Side-chain changes in a minibinder against a T9SS type B sorting domain

The target was a T9SS type B sorting domain-containing protein from Flavobacteriaceae, shown possibly as a single domain: MVVEDENGCTAEAQINMEFIDIEIPNFFTPNDDGDNDTWVPENLEGFPRARVEVFDRYGRIITQFGHKGEWDGTYNGSLLPTGDYWYTITLDGGRQFVGNVTLYR

The starting binder had 88 residues: DNFRLTIARLTVQLPDSSERQRRRLERFARDLSREITRELGRPVDHELGLEPDGRPSVQLMTEYMSPEEKERVRRIIERLSAEFLANQ

Predicted structure:
């Protein structure tokens, strides 16, 4: 085995490292003012198999999307009311996060 | 407040896909998790994964790290990575 520099010309084994800070907003205001109009978990682009699901307080799934998706606060084209919603985010490998997001109209 | 966390992702190019290399990688991931947990004083979880291009990855996940904590963790990662690469 040959260990080689970062340029990769003769690399047999190497390691690249990065830090990723994921931030999940706890609210959004879908009122078309250009600010916080959608709910977007930040920095999921490094997790191409990530899955996001949003639920109402009764457990009904409202929307689901991948690492590049967002939620505009609608369900089947209808505007949802101000209130608390729950989400799950599942990363590659199955690690799951659960939290709340508040929609303000 | 927004939910925040930090993931340290190490993408690893192994010399082959043998079971020996897989076991080395698993041990490496455990050692990283243990050392960083001790350094930060809070739980650090680890997982093995695959990048879209098929290279394995080690992912270490914990509560948001400050820039100072990232610097301390970077030094641990660099040291253990050097040992991993040297021990073929």

The binder's first strand paired backbone to backbone with the target strand from Q14 to I24. Its second helix covered target I15, M17 and F19, and its other strands reached target R95 and F97. All structures and binding effects here, however plausible, were computed and not measured. Each round altered the best design so far, called the reference; changes always refer to binder residues.

Round 1. The changes were T6Y, P15N, P52I and M61V. T6 had touched target F19 and hydrogen-bonded to target D21, M61 had lain against target R95 and F97, and the prolines had made little or no contact. The variant came out behind in the prediction. V61 kept both partners, but Y6 only rested against target D21, and binder Y64 and M65 lost their contacts. The short threonine hydroxyl may have been better placed to reach the carboxylate.

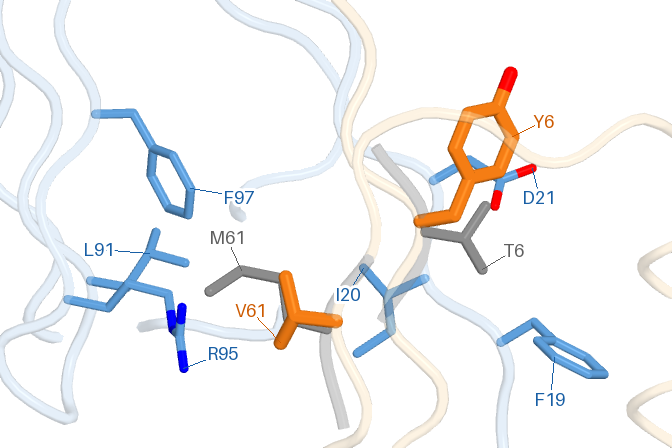
T6Y and M61V near target F19, D21, R95 and F97, with old side chains gray, new ones orange and target residues blue. The close-ups each come from a single predicted structure, whose polar contacts are dashed; the description keeps to bonds found in a majority of the models.

Round 2. N2I, F3Y, R9I and K70Y were combined. N2 had hydrogen-bonded to target E23 and N26, F3 had touched target I24 and F97, and R9 and K70 had formed salt bridges with target E18 and D21, respectively. Predicted affinity decreased sharply, and no reliable binding arrangement emerged. Removing two positive charges from opposite an acidic strand was a plausible cause.

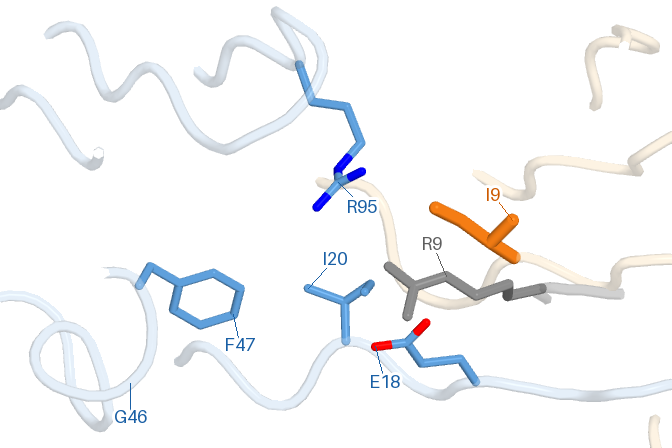
R9I beside target E18, I20, G46 and F47.

Round 3. K70F and V73I altered two second-helix residues that had touched target F19, with K70 also pairing with target D21. The variant scored far below the reference and could not be placed with confidence. Phenylalanine could not replace the charge pair, and two bulkier side chains may have crowded target F19.

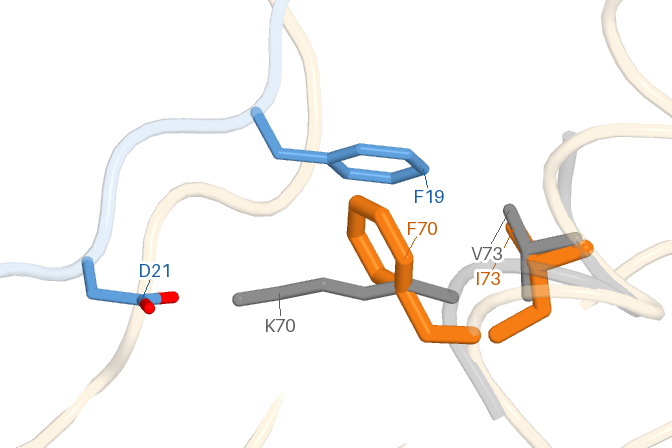
K70F and V73I near target F19 and D21, with the designs superposed.

Round 4. F3M replaced the ring against target I24 and F97, while E78D altered a residue with no lasting target contact. The predicted effect was positive, and this design became the reference. M3 kept the backbone hydrogen bond and side-chain contact with target I24. A flexible chain perhaps fitted here more easily than a ring, although E78D could also have contributed.

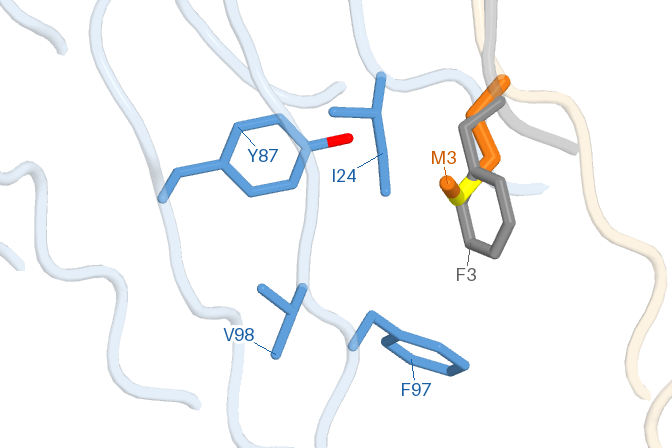
F3M among target I24, Y87, F97 and V98.

Round 5. Next came M3W, H46A, E47L and Q59W. M3 had touched target I24, E47 had lain against target R95, Q59 had grazed target F47, and H46 had lacked a regular partner. The variant was predicted to bind much more weakly. W3 retained target I24 and W59 reached target F47, but L47 left target R95 and binder R9 lost its packing against target G46. Two large indoles may have been hard to accommodate, though the contacts hardly explained so large a drop.

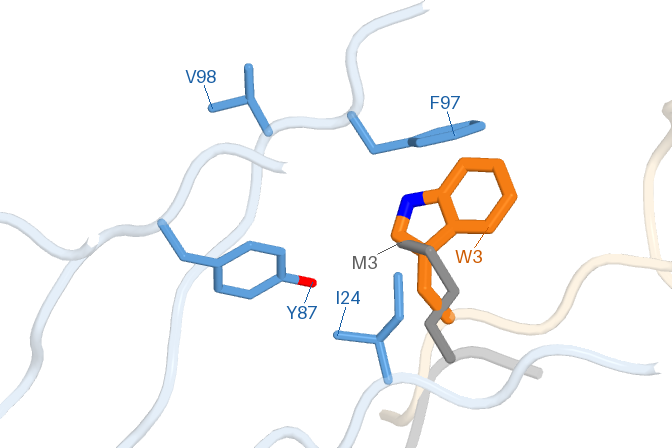
M3W among target I24, Y87, F97 and V98.

Round 6. The changes were L5I, T11Y, S17D and Q59L. L5 had touched target F97, T11 had bonded to target N16 through its backbone, Q59 had skimmed target F47, and S17 had made no consistent contact. Predicted affinity increased, and all four were carried forward. I5 kept the leucine's contacts, Y11 added packing and a hydrogen bond with target E18, and L59 settled against target F47. The tyrosine's reach and isoleucine's preference for strands were both possible reasons.

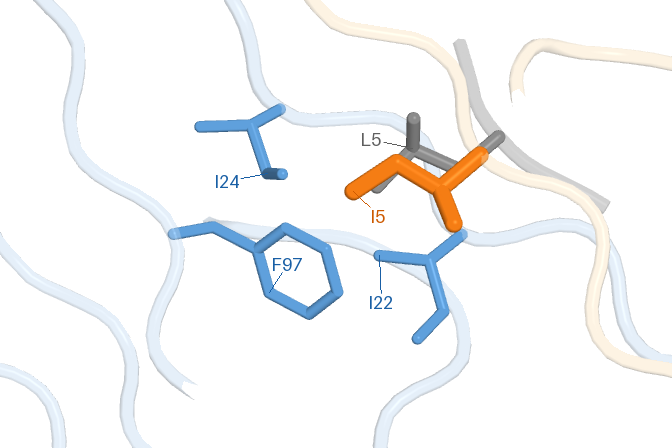
L5I near target I22, I24 and F97.

Round 7. M3R, D45S, V73T and I77R replaced residues that had contacted, in order, target I24 and F97, R95, F19, and M17. Predicted affinity was essentially unchanged, so the reference stayed. R3 hydrogen-bonded to target Y87 and the V98 backbone, and R77 to the target I15 backbone. These gains may have offset the loss of the D45 salt bridge and of two backbone-directed bonds from binder N2 and Q13.

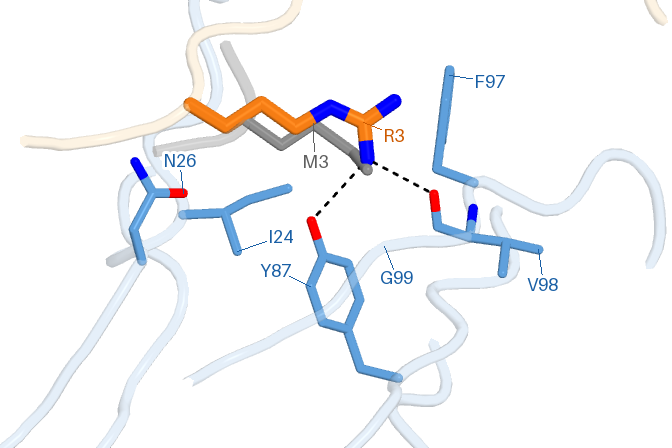
M3R near target I24, Y87, F97 and V98.

Round 8. M3I, R9P, Q13N and L85I were made together. The first three positions had paired with the target backbone at I24, E18 and Q14, and L85 had covered target A13 to I15. The variant scored below the reference. It bound differently in the model, with I3 against target M17 and F19, and P9 and N13 disengaged. Proline, lacking both an amide hydrogen and arginine's charge, probably interrupted the strand pairing.

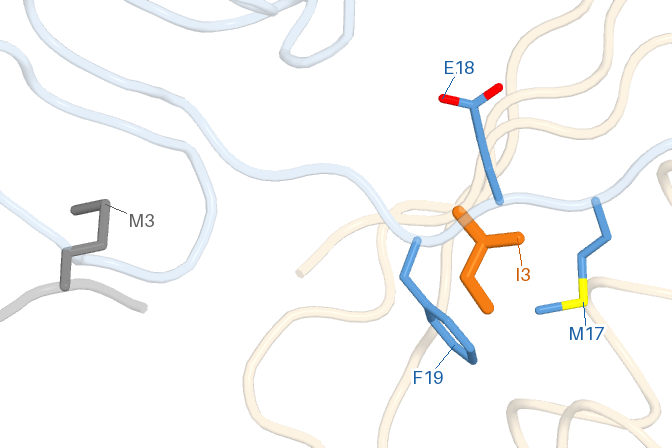
M3I near target M17, E18 and F19, with the designs superposed.

Round 9. I5M and L10Q changed residues that had rested on target F97 and on target I15 and M17, respectively. The predicted effect was strongly negative. The binder shifted: M5 lost its backbone bond to target I22 and only brushed target I20, while Q10 kept target I15 alone. A polar amide probably suited this nonpolar patch poorly, and methionine may have supported the strand less well.

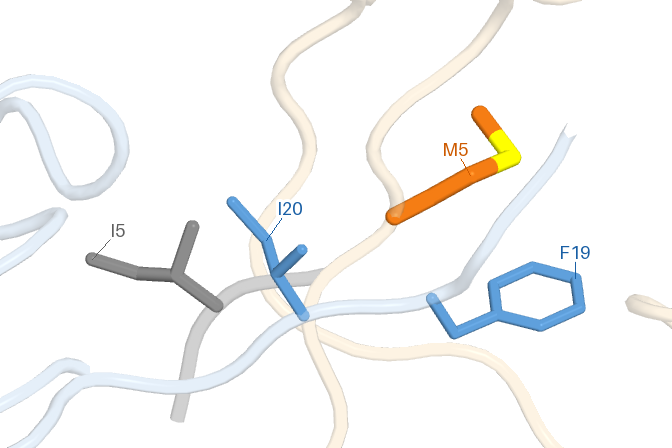
I5M near target F19 and I20, with the designs superposed.

Round 10. The changes were E47S, L50T, E63D and Y64G. E47 had grazed target G93 and R95, Y64 had touched target D21, and the other two had lacked stable contacts. This design came out ahead in the prediction and became the reference. S47 and L59 now met target D92, and binder R4 formed a salt bridge with target D21. Removing a negative charge near target D92 and a ring beside target D21 may have allowed these contacts.

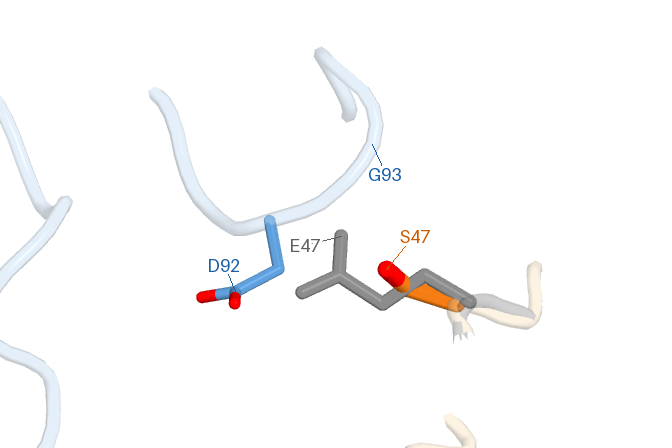
E47S beside target D92 and G93.

Round 11. M3F and Y11T restored two starting residues. M3 had by now touched target I24, Y87 and V98, and Y11 had engaged target E18. The variant was predicted to bind more weakly. F3 exchanged target Y87 and V98 for F97, and T11 kept only its backbone bond. Either loss could have explained the decline.

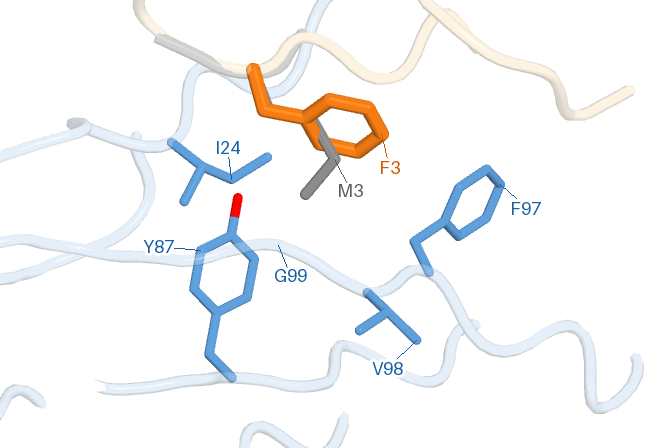
M3F among target I24, Y87, F97 and V98.

Round 12. M3F was paired with I5L. M3 had contacted target I24, Y87 and V98, and I5 had packed against target I24 and F97. Predicted affinity decreased greatly. F3 retained only target I24, L5 moved from target I24 to I22, and the binder's contacts from R4 to target D21 and from S47 and L59 to target D92 disappeared. Packing at these neighboring positions may have influenced how the whole sheet sat.

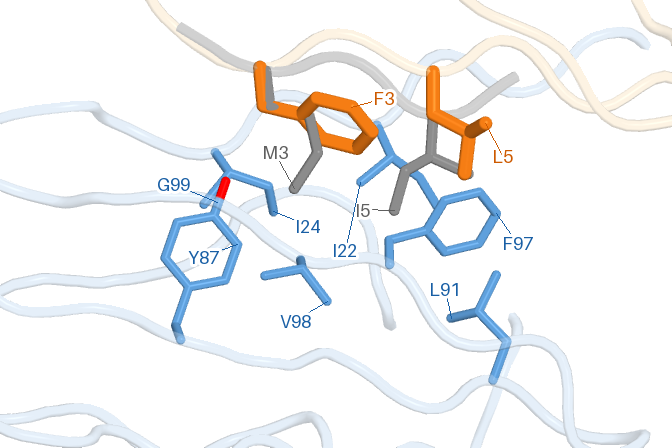
M3F and I5L near target I22, I24, Y87 and F97.

Round 13. M3F accompanied Y11V, S47E and L48I. M3 had touched target I24, Y87 and V98, Y11 target E18, and S47 target D92, while L48 had no regular partner. The variant came out far behind in the prediction. F3 again lost target Y87 and V98, and target E18 lost both the tyrosine and its salt bridge with binder R9. E47 only grazed target D92 and R49, possibly because the aspartate repelled it.

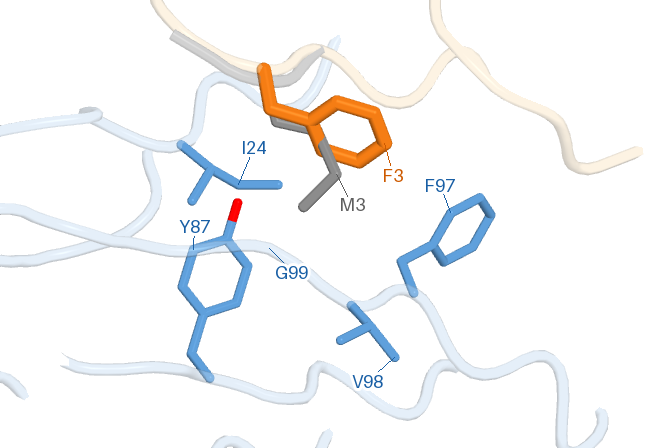
M3F near target I24, Y87, F97 and V98.

Round 14. The changes were R9Q, V12L, L59M and K70L. R9 and K70 had paired with target E18 and D21, V12 had touched target I15, and L59 target D92. The predicted effect was large and negative, leaving no dependable model of the complex. As in round 2, the loss of both positive charges was a likely contributor.

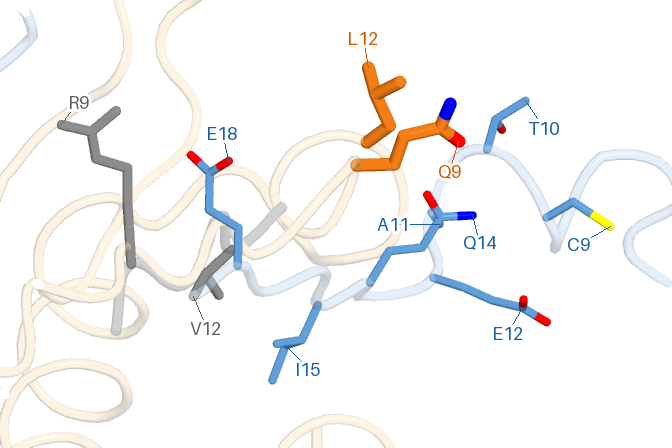
R9Q and V12L near target I15 and E18, with the designs superposed.

Round 15. D1S, M65Y, K70L and Q88V were combined. D1 had hydrogen-bonded to target N26, M65 and K70 had touched target F19, K70 had also paired with target D21, and Q88 had skimmed target A11 to A13. The variant scored below the reference. Y65 and L70 still covered target F19 and V88 met target A13, but the bond from position 1 and the salt bridges from positions 9 and 70 were gone. Nonpolar contact apparently did not compensate.

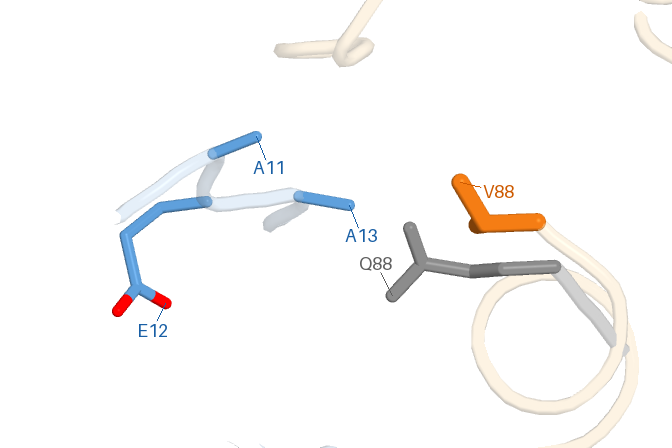
Q88V beside target A11, E12 and A13.

Round 16. The changes were N2K, M3L, P15L and Q88E. N2 had hydrogen-bonded to target E23 and N26, M3 had touched target I24, Y87 and V98, and P15 and Q88 had lightly contacted the region around target A13. Much weaker binding was predicted. K2 formed neither hydrogen bond, L3 lost target V98, and both binder S47 and L59 left target D92. Although L15 gained packing on target E12 and A13, the strand's start was probably less well secured.

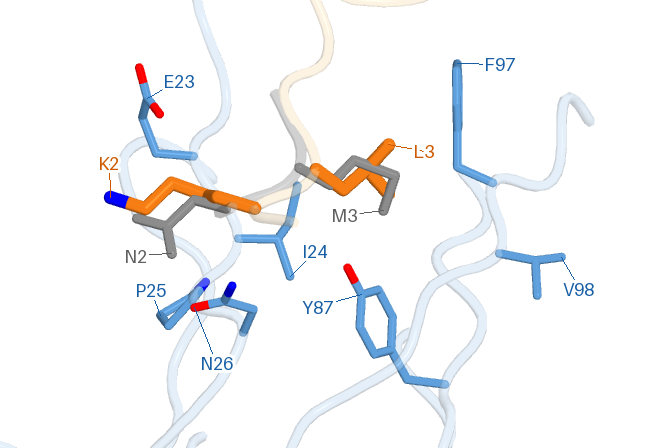
M3L and N2K near target E23, I24, N26 and Y87.

The best design was that of round 10, which combined the changes from rounds 4, 6 and 10. It was predicted to bind far more tightly than the starting binder, with a confidently modelled interface: DNMRITIARLYVQLPDDSERQRRRLERFARDLSREITRELGRPVDHSLGTEPDGRPSVLLMTDGMSPEEKERVRRIIDRLSAEFLANQ

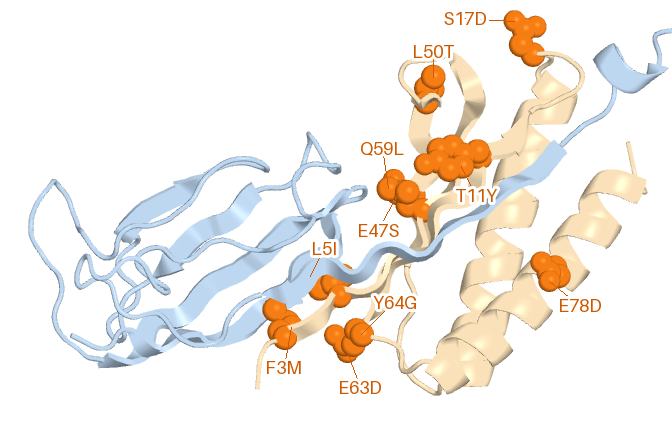
The final complex, with the target pale blue, the binder pale orange and side chains that differ from the start as orange spheres.

No change was tested alone, so individual preferences remained inferences. The predictions favored an unbroken binder strand pairing through positions 3, 5, 7, 9, 11 and 13 with target I24 to Q14. Nonpolar target surfaces were best served by flexible M3 near target Y87 and V98, branched I5 against target I24 and F97, and hydrophobic L10, V12 and second-helix residues over target I15, M17 and F19. The acidic target residues favored charged or hydrogen-bonding partners: binder R9 and Y11 for E18, binder R4, T6 and K70 for D21, and binder N2 for E23. Small, neutral S47 suited the approach to target D92. The predictions argued against proline within the pairing strand, an aromatic ring at position 3, a polar residue at position 10, and uncharged replacements for R9 or K70.